# Substitutions in a minibinder for the anti-sigma F factor antagonist

The target, the anti-sigma F factor antagonist from Eubacteriales: MDIATKTVNRNLIVNITGDIDHHSSDEIRNKIDKDIKRNNIKNIIFDFSNVSFMDSSGIGVIIGRYKLVEKQGGQVIACCIDGNIKRIFDVSGLSSILKTYKSCALALEALGGK

The starting binder, 86 residues long: MTPRERFLERLEERAEKASEDEIVAVFLVLFFLGDLPAFLFFLRRMGEEQLRRLRRRFLRDMDFDPEEKRRLARAFEEVRREKRRR

Modelled complex:
Amino acid sequence: MDIATKTVNRNLIVNITGDIDHHSSDEIRNKIDKDIKRNNIKNIIFDFSNVSFMDSSGIGVIIGRYKLVEKQGGQVIACCIDGNIKRIFDVSGLSSILKTYKSCALALEALGGK
Amino acid sequence: MTPRERFLERLEERAEKASEDEIVAVFLVLFFLGDLPAFLFFLRRMGEEQLRRLRRRFLRDMDFDPEEKRRLARAFEEVRREKRRR
């Protein structure tokens, strides 16, 4: 599992490569939380284009970050959900809670409308 | 019908076909929404062994603050008491 982040204004784009599971979730959580503080982040965009597998541990990471930025008036957005990842989003009901986009470019456009 | 009611209707149907890990994800979202009646409704449908495994995964895998942990413990205990009364 590899994690890369990019800051665009107050938006943190999180690109995860590989599996999101119990073994990787702590590293993902720690990286995101550190970057939120360093860059005064308001919104998080999860880019799932390179994610091979995600289980309920991944759902927990997303919910935890949603709670964190919501307290500051921000939001969590997901992009590039397909394949096996789509199933856990749909079954869990998370797809009804988060705004989703086909690409991170579309997500940034939606946020940049202020 | 509200978006919440539509969500819950679809969720019940999908949970019947869901893996144990997917069921954990369902309960995480319900707990996050703060819908205690819905959370308890689905929790009551679990067998005692399923409840024990679910509780363990929640405490292991999730970033709950102390108030959330207390709410979780109360919900599981309420369901356990109800099962013992029957």

The site is a hydrophobic patch (target I59, I63, I88, V91, I97) bordered by serines (target S56, S57) and positive charges (target R29, R65, K67, R87). Binder helix 2 lies across it.

All structures and outcomes here are computed predictions, plausible but untested by measurement. Each variant is built on and compared with the template, the best design so far. Target residues are always identified as such; all others are the binder's.

## L28Q and R45K

Should we expect this variant to bind less or more avidly than the starting design?

Prediction: More avidly, and it becomes the template. Q28 keeps leucine's contacts with target S56 and I59, and its amide adds a hydrogen bond to that serine's backbone. Position 45 makes no lasting contact, so Q28 is the likelier contributor.

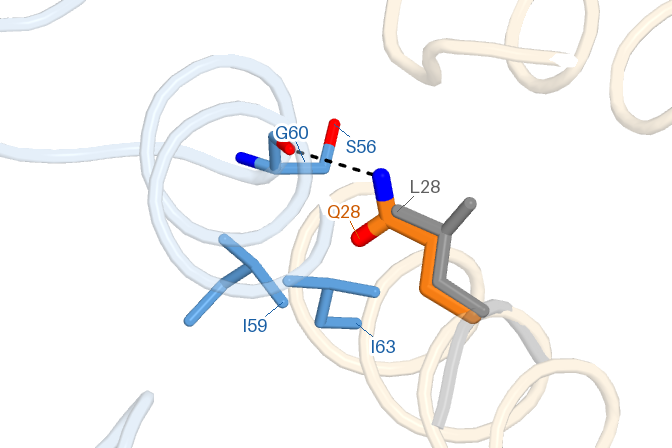
L28Q, with the old side chain gray, the new orange, and target S56, I59, G60 and I63 blue. In every panel, a dashed line is a polar contact in that particular model; some don't hold up in repeat predictions, and the text doesn't count them.

## M62I and D63N

What verdict would you predict for binding?

Prediction: Unfavourable; binding goes down. In this loop, I62 loses methionine's contact with target I63, while uncharged N63 loses the salt bridges to target R29 and R65. Either loss could be responsible.

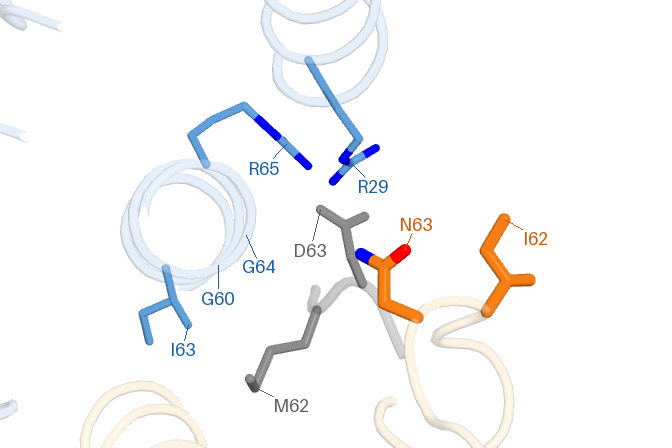
M62I and D63N near target R29, I63 and R65.

## F32A and F39V

Does modelled binding match, exceed or fall short of the template's?

Prediction: It roughly matches, so the template stays. F32 spans target I63, Y66, K67 and I97, whereas alanine reaches only the first. Position 39 lies outside the interface. The ring's many contacts apparently add little.

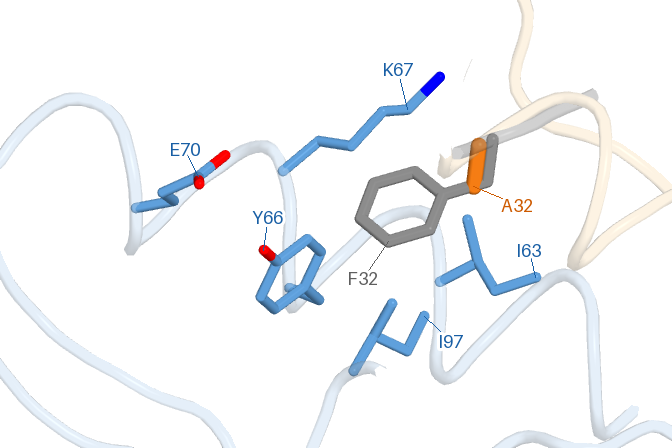
F32A beside target I63, Y66, K67 and I97.

## D21Q and V29S

Do these substitutions weaken predicted binding?

Prediction: Yes, greatly. Q21 gains hydrogen bonds to target S56, while S29 trades valine's packing against target S92 and L94 for a hydrogen bond to the backbone. A hydroxyl is probably a poor replacement for hydrophobic bulk here.

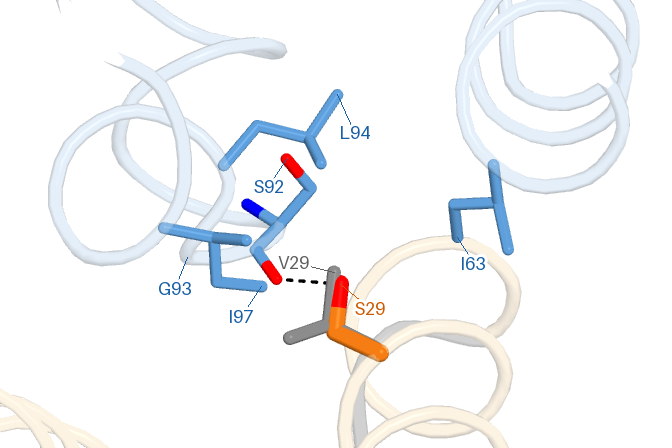
V29S beside target S92, G93 and L94.

## D63E and R71Q

Would you predict less or more avid binding?

Prediction: More avid, and both substitutions carry forward. The longer E63 keeps the salt bridge to target R65 but loses the one to target R29. Position 71 has no stable partner, so the contacts leave the gain unexplained.

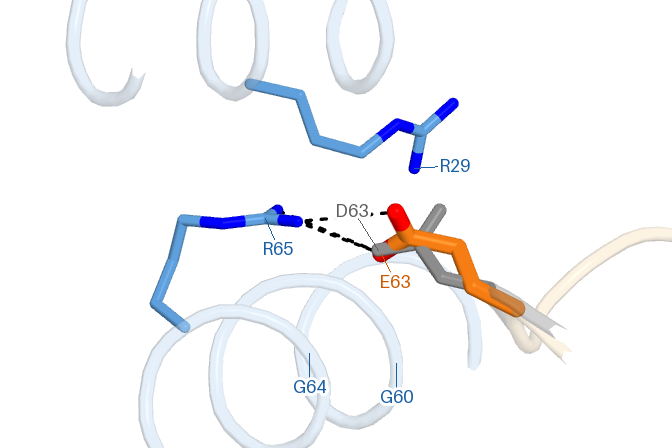
D63E near target R29 and R65.

## L11A and E63K

What is your verdict on this pair's modelled binding?

Prediction: Unfavourable; it drops. A11 loses only a glancing contact with target V91. K63 gives up the bridge to target R65 and brings positive charge near target R29, making the charge reversal the likelier cause.

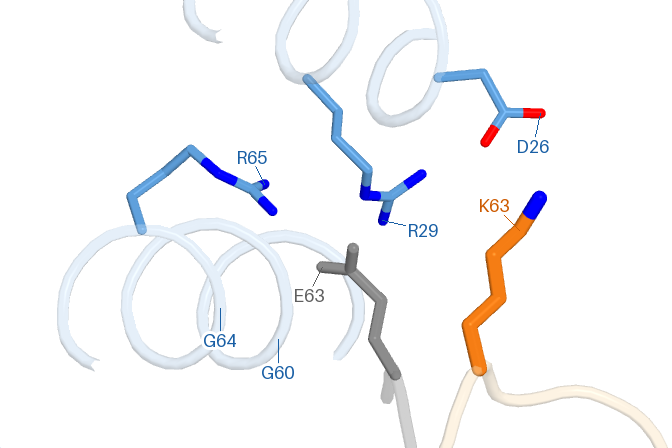
E63K near target D26, R29 and R65.

## V29A and R60M

Does this variant retain the template's predicted binding, exceed it or fall short?

Prediction: It falls far short. Where valine rests against target S92 and L94, A29 merely brushes target I63 and S92. M60 keeps little of arginine's contact with target H22. Both variants that replace V29 fare badly, suggesting that its bulk matters.

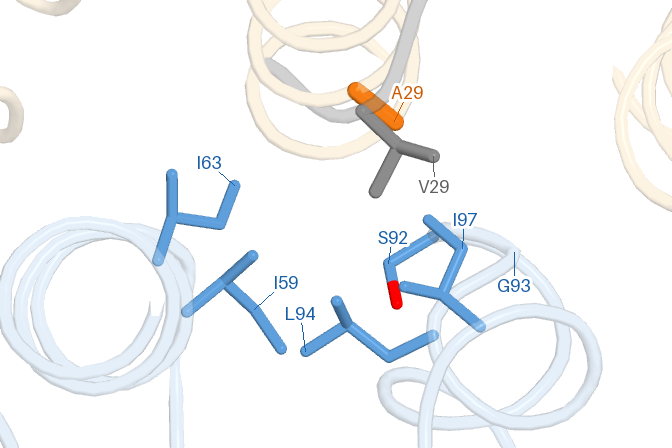
V29A among target I63, S92, L94 and I97.

## D21R and D61E

Is binding expected to weaken?

Prediction: No, it looks unaffected, and the template stands. R21 removes an acid from beside target D55 but loses a hydrogen bond to target S56, while E61 adds one to target S57. These effects may cancel.

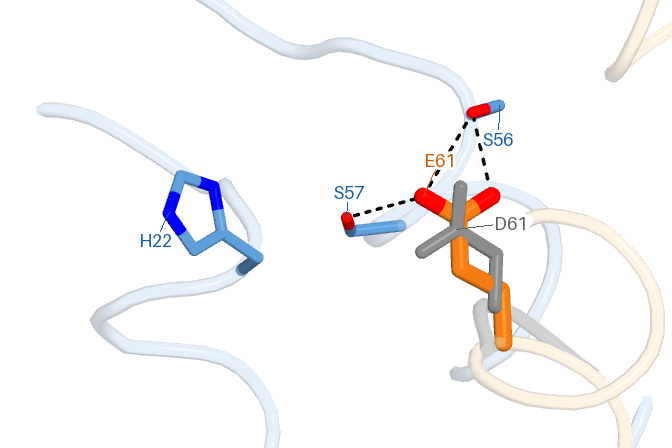
D61E beside target H22, S56 and S57.

## D21V and E22D

Less avid or more: what do you predict?

Prediction: Less avid. Valine's side chain cannot keep aspartate's hydrogen bond to target S56. The shorter D22 still forms a salt bridge with target R87, but its packing shifts from that arginine to target V91. Either substitution may be costly.

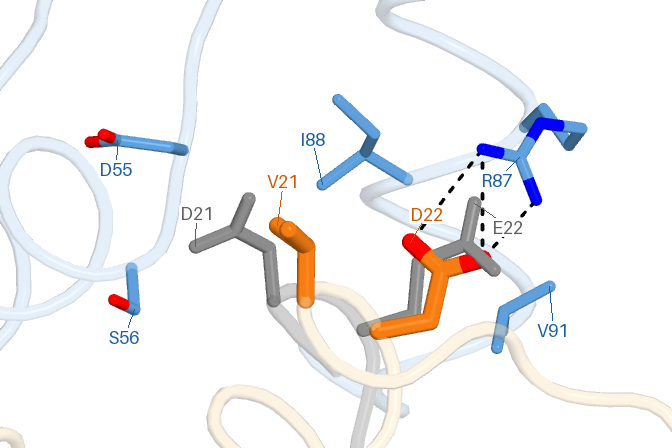
D21V and E22D near target D55, S56, R87 and V91.

## F32A and R60E

How would you judge this variant's computed binding?

Prediction: Neutral; binding is about level, and neither substitution is kept. A32 again touches only target I63, and E60 loses arginine's contact with target H22. Neither original side chain seems essential, which points toward V29A in the earlier pairing with R60M.

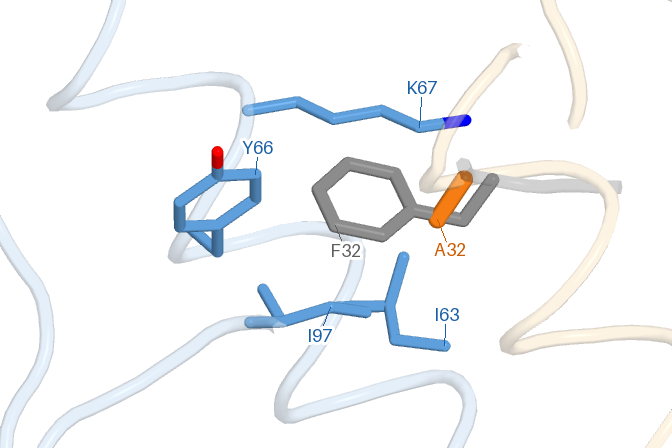
F32A facing target I63, Y66, K67 and I97.

## A25S and E63R

Does predicted binding hold, rise or fall?

Prediction: It falls. S25 keeps alanine's contacts with target I59 and I88 and adds target S92. R63 bridges to target D26 instead of target R65, but sits near target R29, where repulsion may outweigh the new pairing.

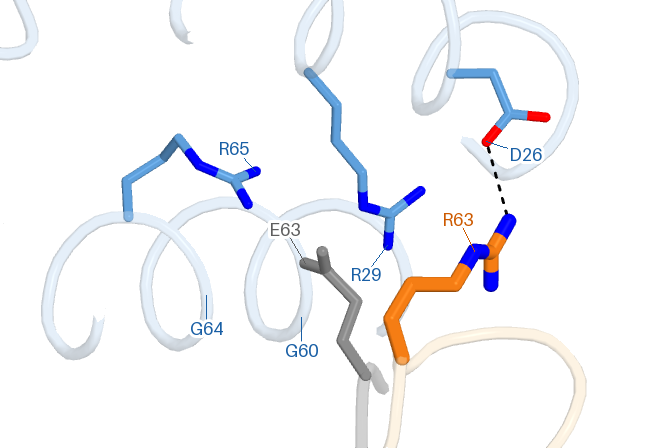
E63R among target D26, R29 and R65.

## A25L and F32L

Do two leucines weaken modelled binding?

Prediction: Yes. L25 gains target S56 and S92 but loses target I88, and E22 stops packing against target R87. L32 loses target I97. Since even alanine seems tolerated at 32, crowding at 25 is the better guess.

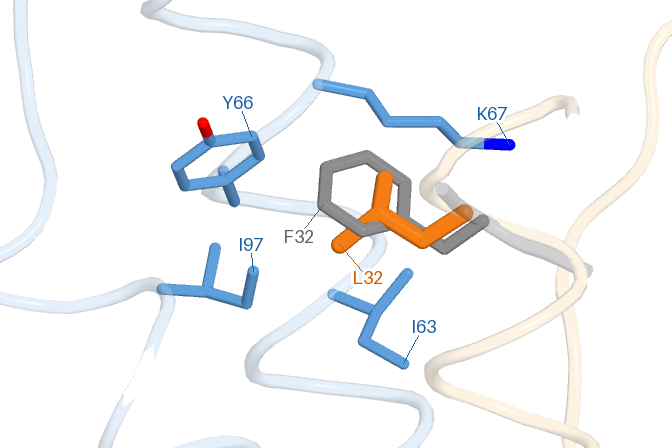
F32L beside target I63, Y66, K67 and I97.

## A25Y and E63D

Would you expect this variant to bind less or more avidly?

Prediction: Less avidly. D63 regains the bridge to target R29, and Y25 adds contacts with target D55, S56 and S92. Yet D21 and E22 lose packing, suggesting that the large ring nudges this end of helix 2 out of place.

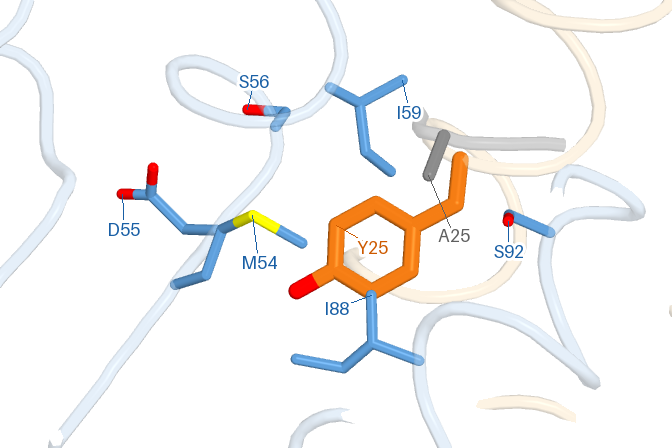
A25Y among target D55, S56, I59, I88 and S92.

## E22G and R60G

What verdict do you predict for two glycines?

Prediction: Unfavourable; binding declines. G22 loses the salt bridge to target R87, G60 loses target H22, and neighbouring D61 lets go of target S56 and S57. Glycine's flexibility may also loosen both helices.

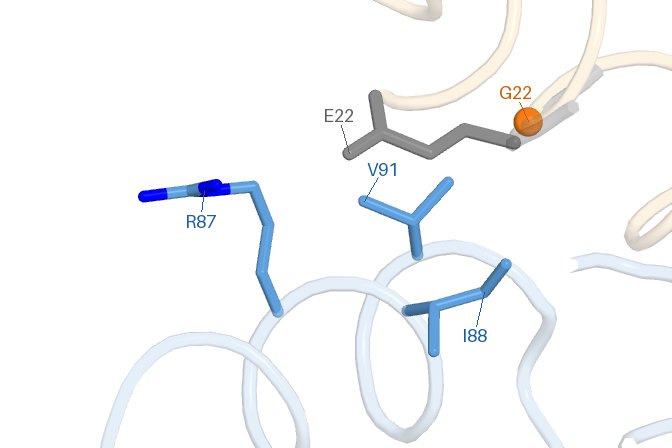
E22G near target R87, I88 and V91.

## F58L and D61I

Does computed binding equal, exceed or trail the template's?

Prediction: It exceeds it, giving a new template. I61 loses aspartate's hydrogen bond but still lies against target S56 and S57, while D21 and R57 gain hydrogen bonds to those serines. Position 58 makes no lasting target contact, though either substitution might seat helix 4 better.

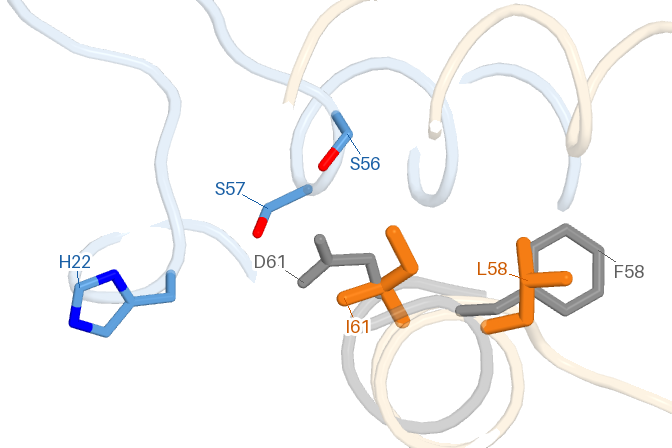
F58L and D61I with target H22, S56 and S57.

## V26I and F32A

Does this pair reduce predicted binding?

Prediction: No, it looks much the same, and the template stays. I26 meets target V91 just as valine does, and trimming F32 again leaves only its contact with target I63, at no evident cost.

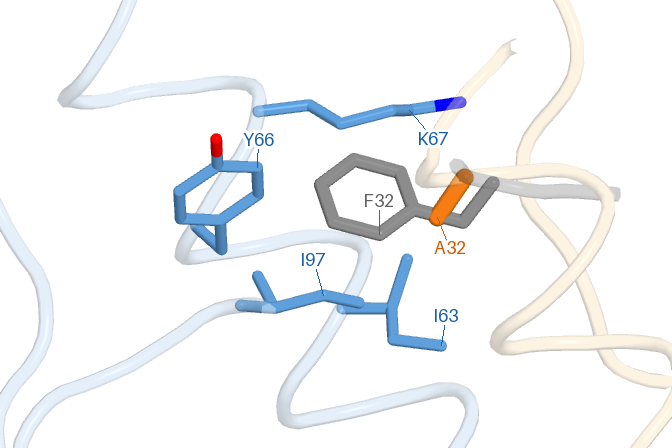
F32A near target I63, Y66, K67 and I97.

## V26I, L33K and P37E

Is this variant expected to bind less or more avidly?

Prediction: More avidly, and all three join the template. I26 stays against target V91, and K33 keeps leucine's contact with target I97, presumably through its hydrocarbon stem. Position 37 remains off the interface. E22 gains target V91 and V29 gains target I97, suggesting a closer fit, though no single substitution can be credited.

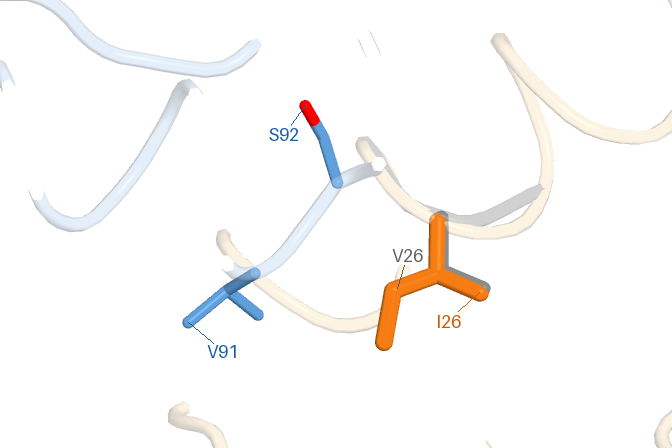
V26I beside target V91 and S92.

## F31A and R86Q

What is your verdict on predicted binding here?

Prediction: Neutral; it is essentially flat, so neither is kept. Neither position steadily touches the target before or after, which fits the result.

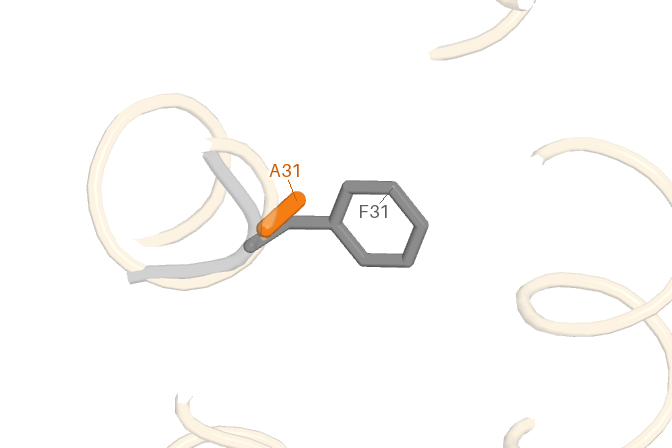
F31A, with no target residue close enough to draw.

## D21Y and E68K

Does modelled binding match, surpass or fall below the template's?

Prediction: It falls far below. Y21 reaches target F53 and I88 but forfeits the hydrogen bonds to target S56, and K68 loses the salt bridge to target K67. Since position 21 appears to tolerate arginine, the reversal at 68 may matter more, but tyrosine's rigid bulk could also interfere.

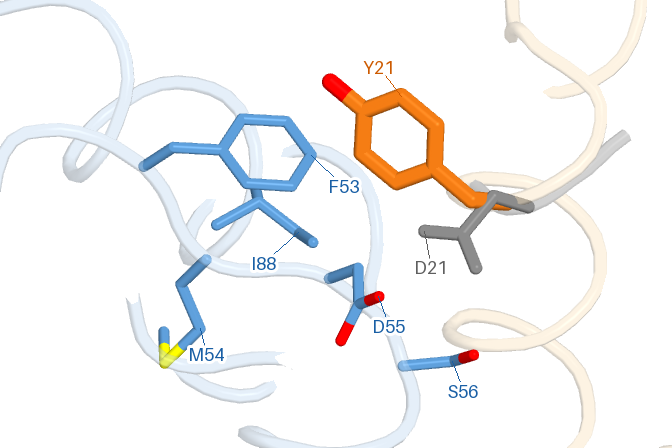
D21Y among target F53, D55, S56 and I88.

## What the target asks of a binder

The best design overall: MTPRERFLERLEERAEKASEDEIVAIFQVLFFKGDLEAFLFFLRKMGEEQLRRLRRRLLRIMEFDPEEKRQLARAFEEVRREKRRR

It carries I26, Q28, K33, E37, K45, L58, I61, E63 and Q71 as substitutions, and is predicted to bind far better than the start, with a confidently modelled interface.

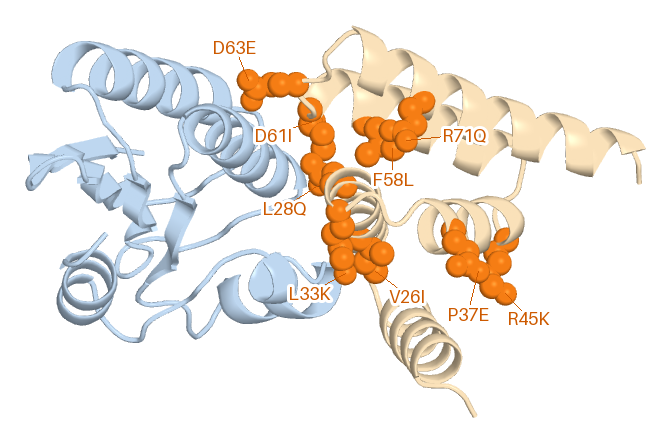
The final complex, with the target pale blue, the binder pale orange and substituted side chains as orange spheres.

The predictions favour a close-fitting helix 2: small alanine at 25, a branched hydrophobic residue at 26 and, above all, valine at 29 against target S92 and L94. Around target S56 and S57, they favour hydrogen bonds from D21, Q28 and R57, with I61 packed alongside. The positive border suits glutamates at 22, 63 and 68, which face target R87, R65 and K67 respectively. Positions 32 and 60 appear permissive.

The predictions argue against bulk at 25, a smaller or polar residue at 29, shortening E22, and positive charge at 63 or 68. Because the substitutions come in groups, each of these preferences remains an inference.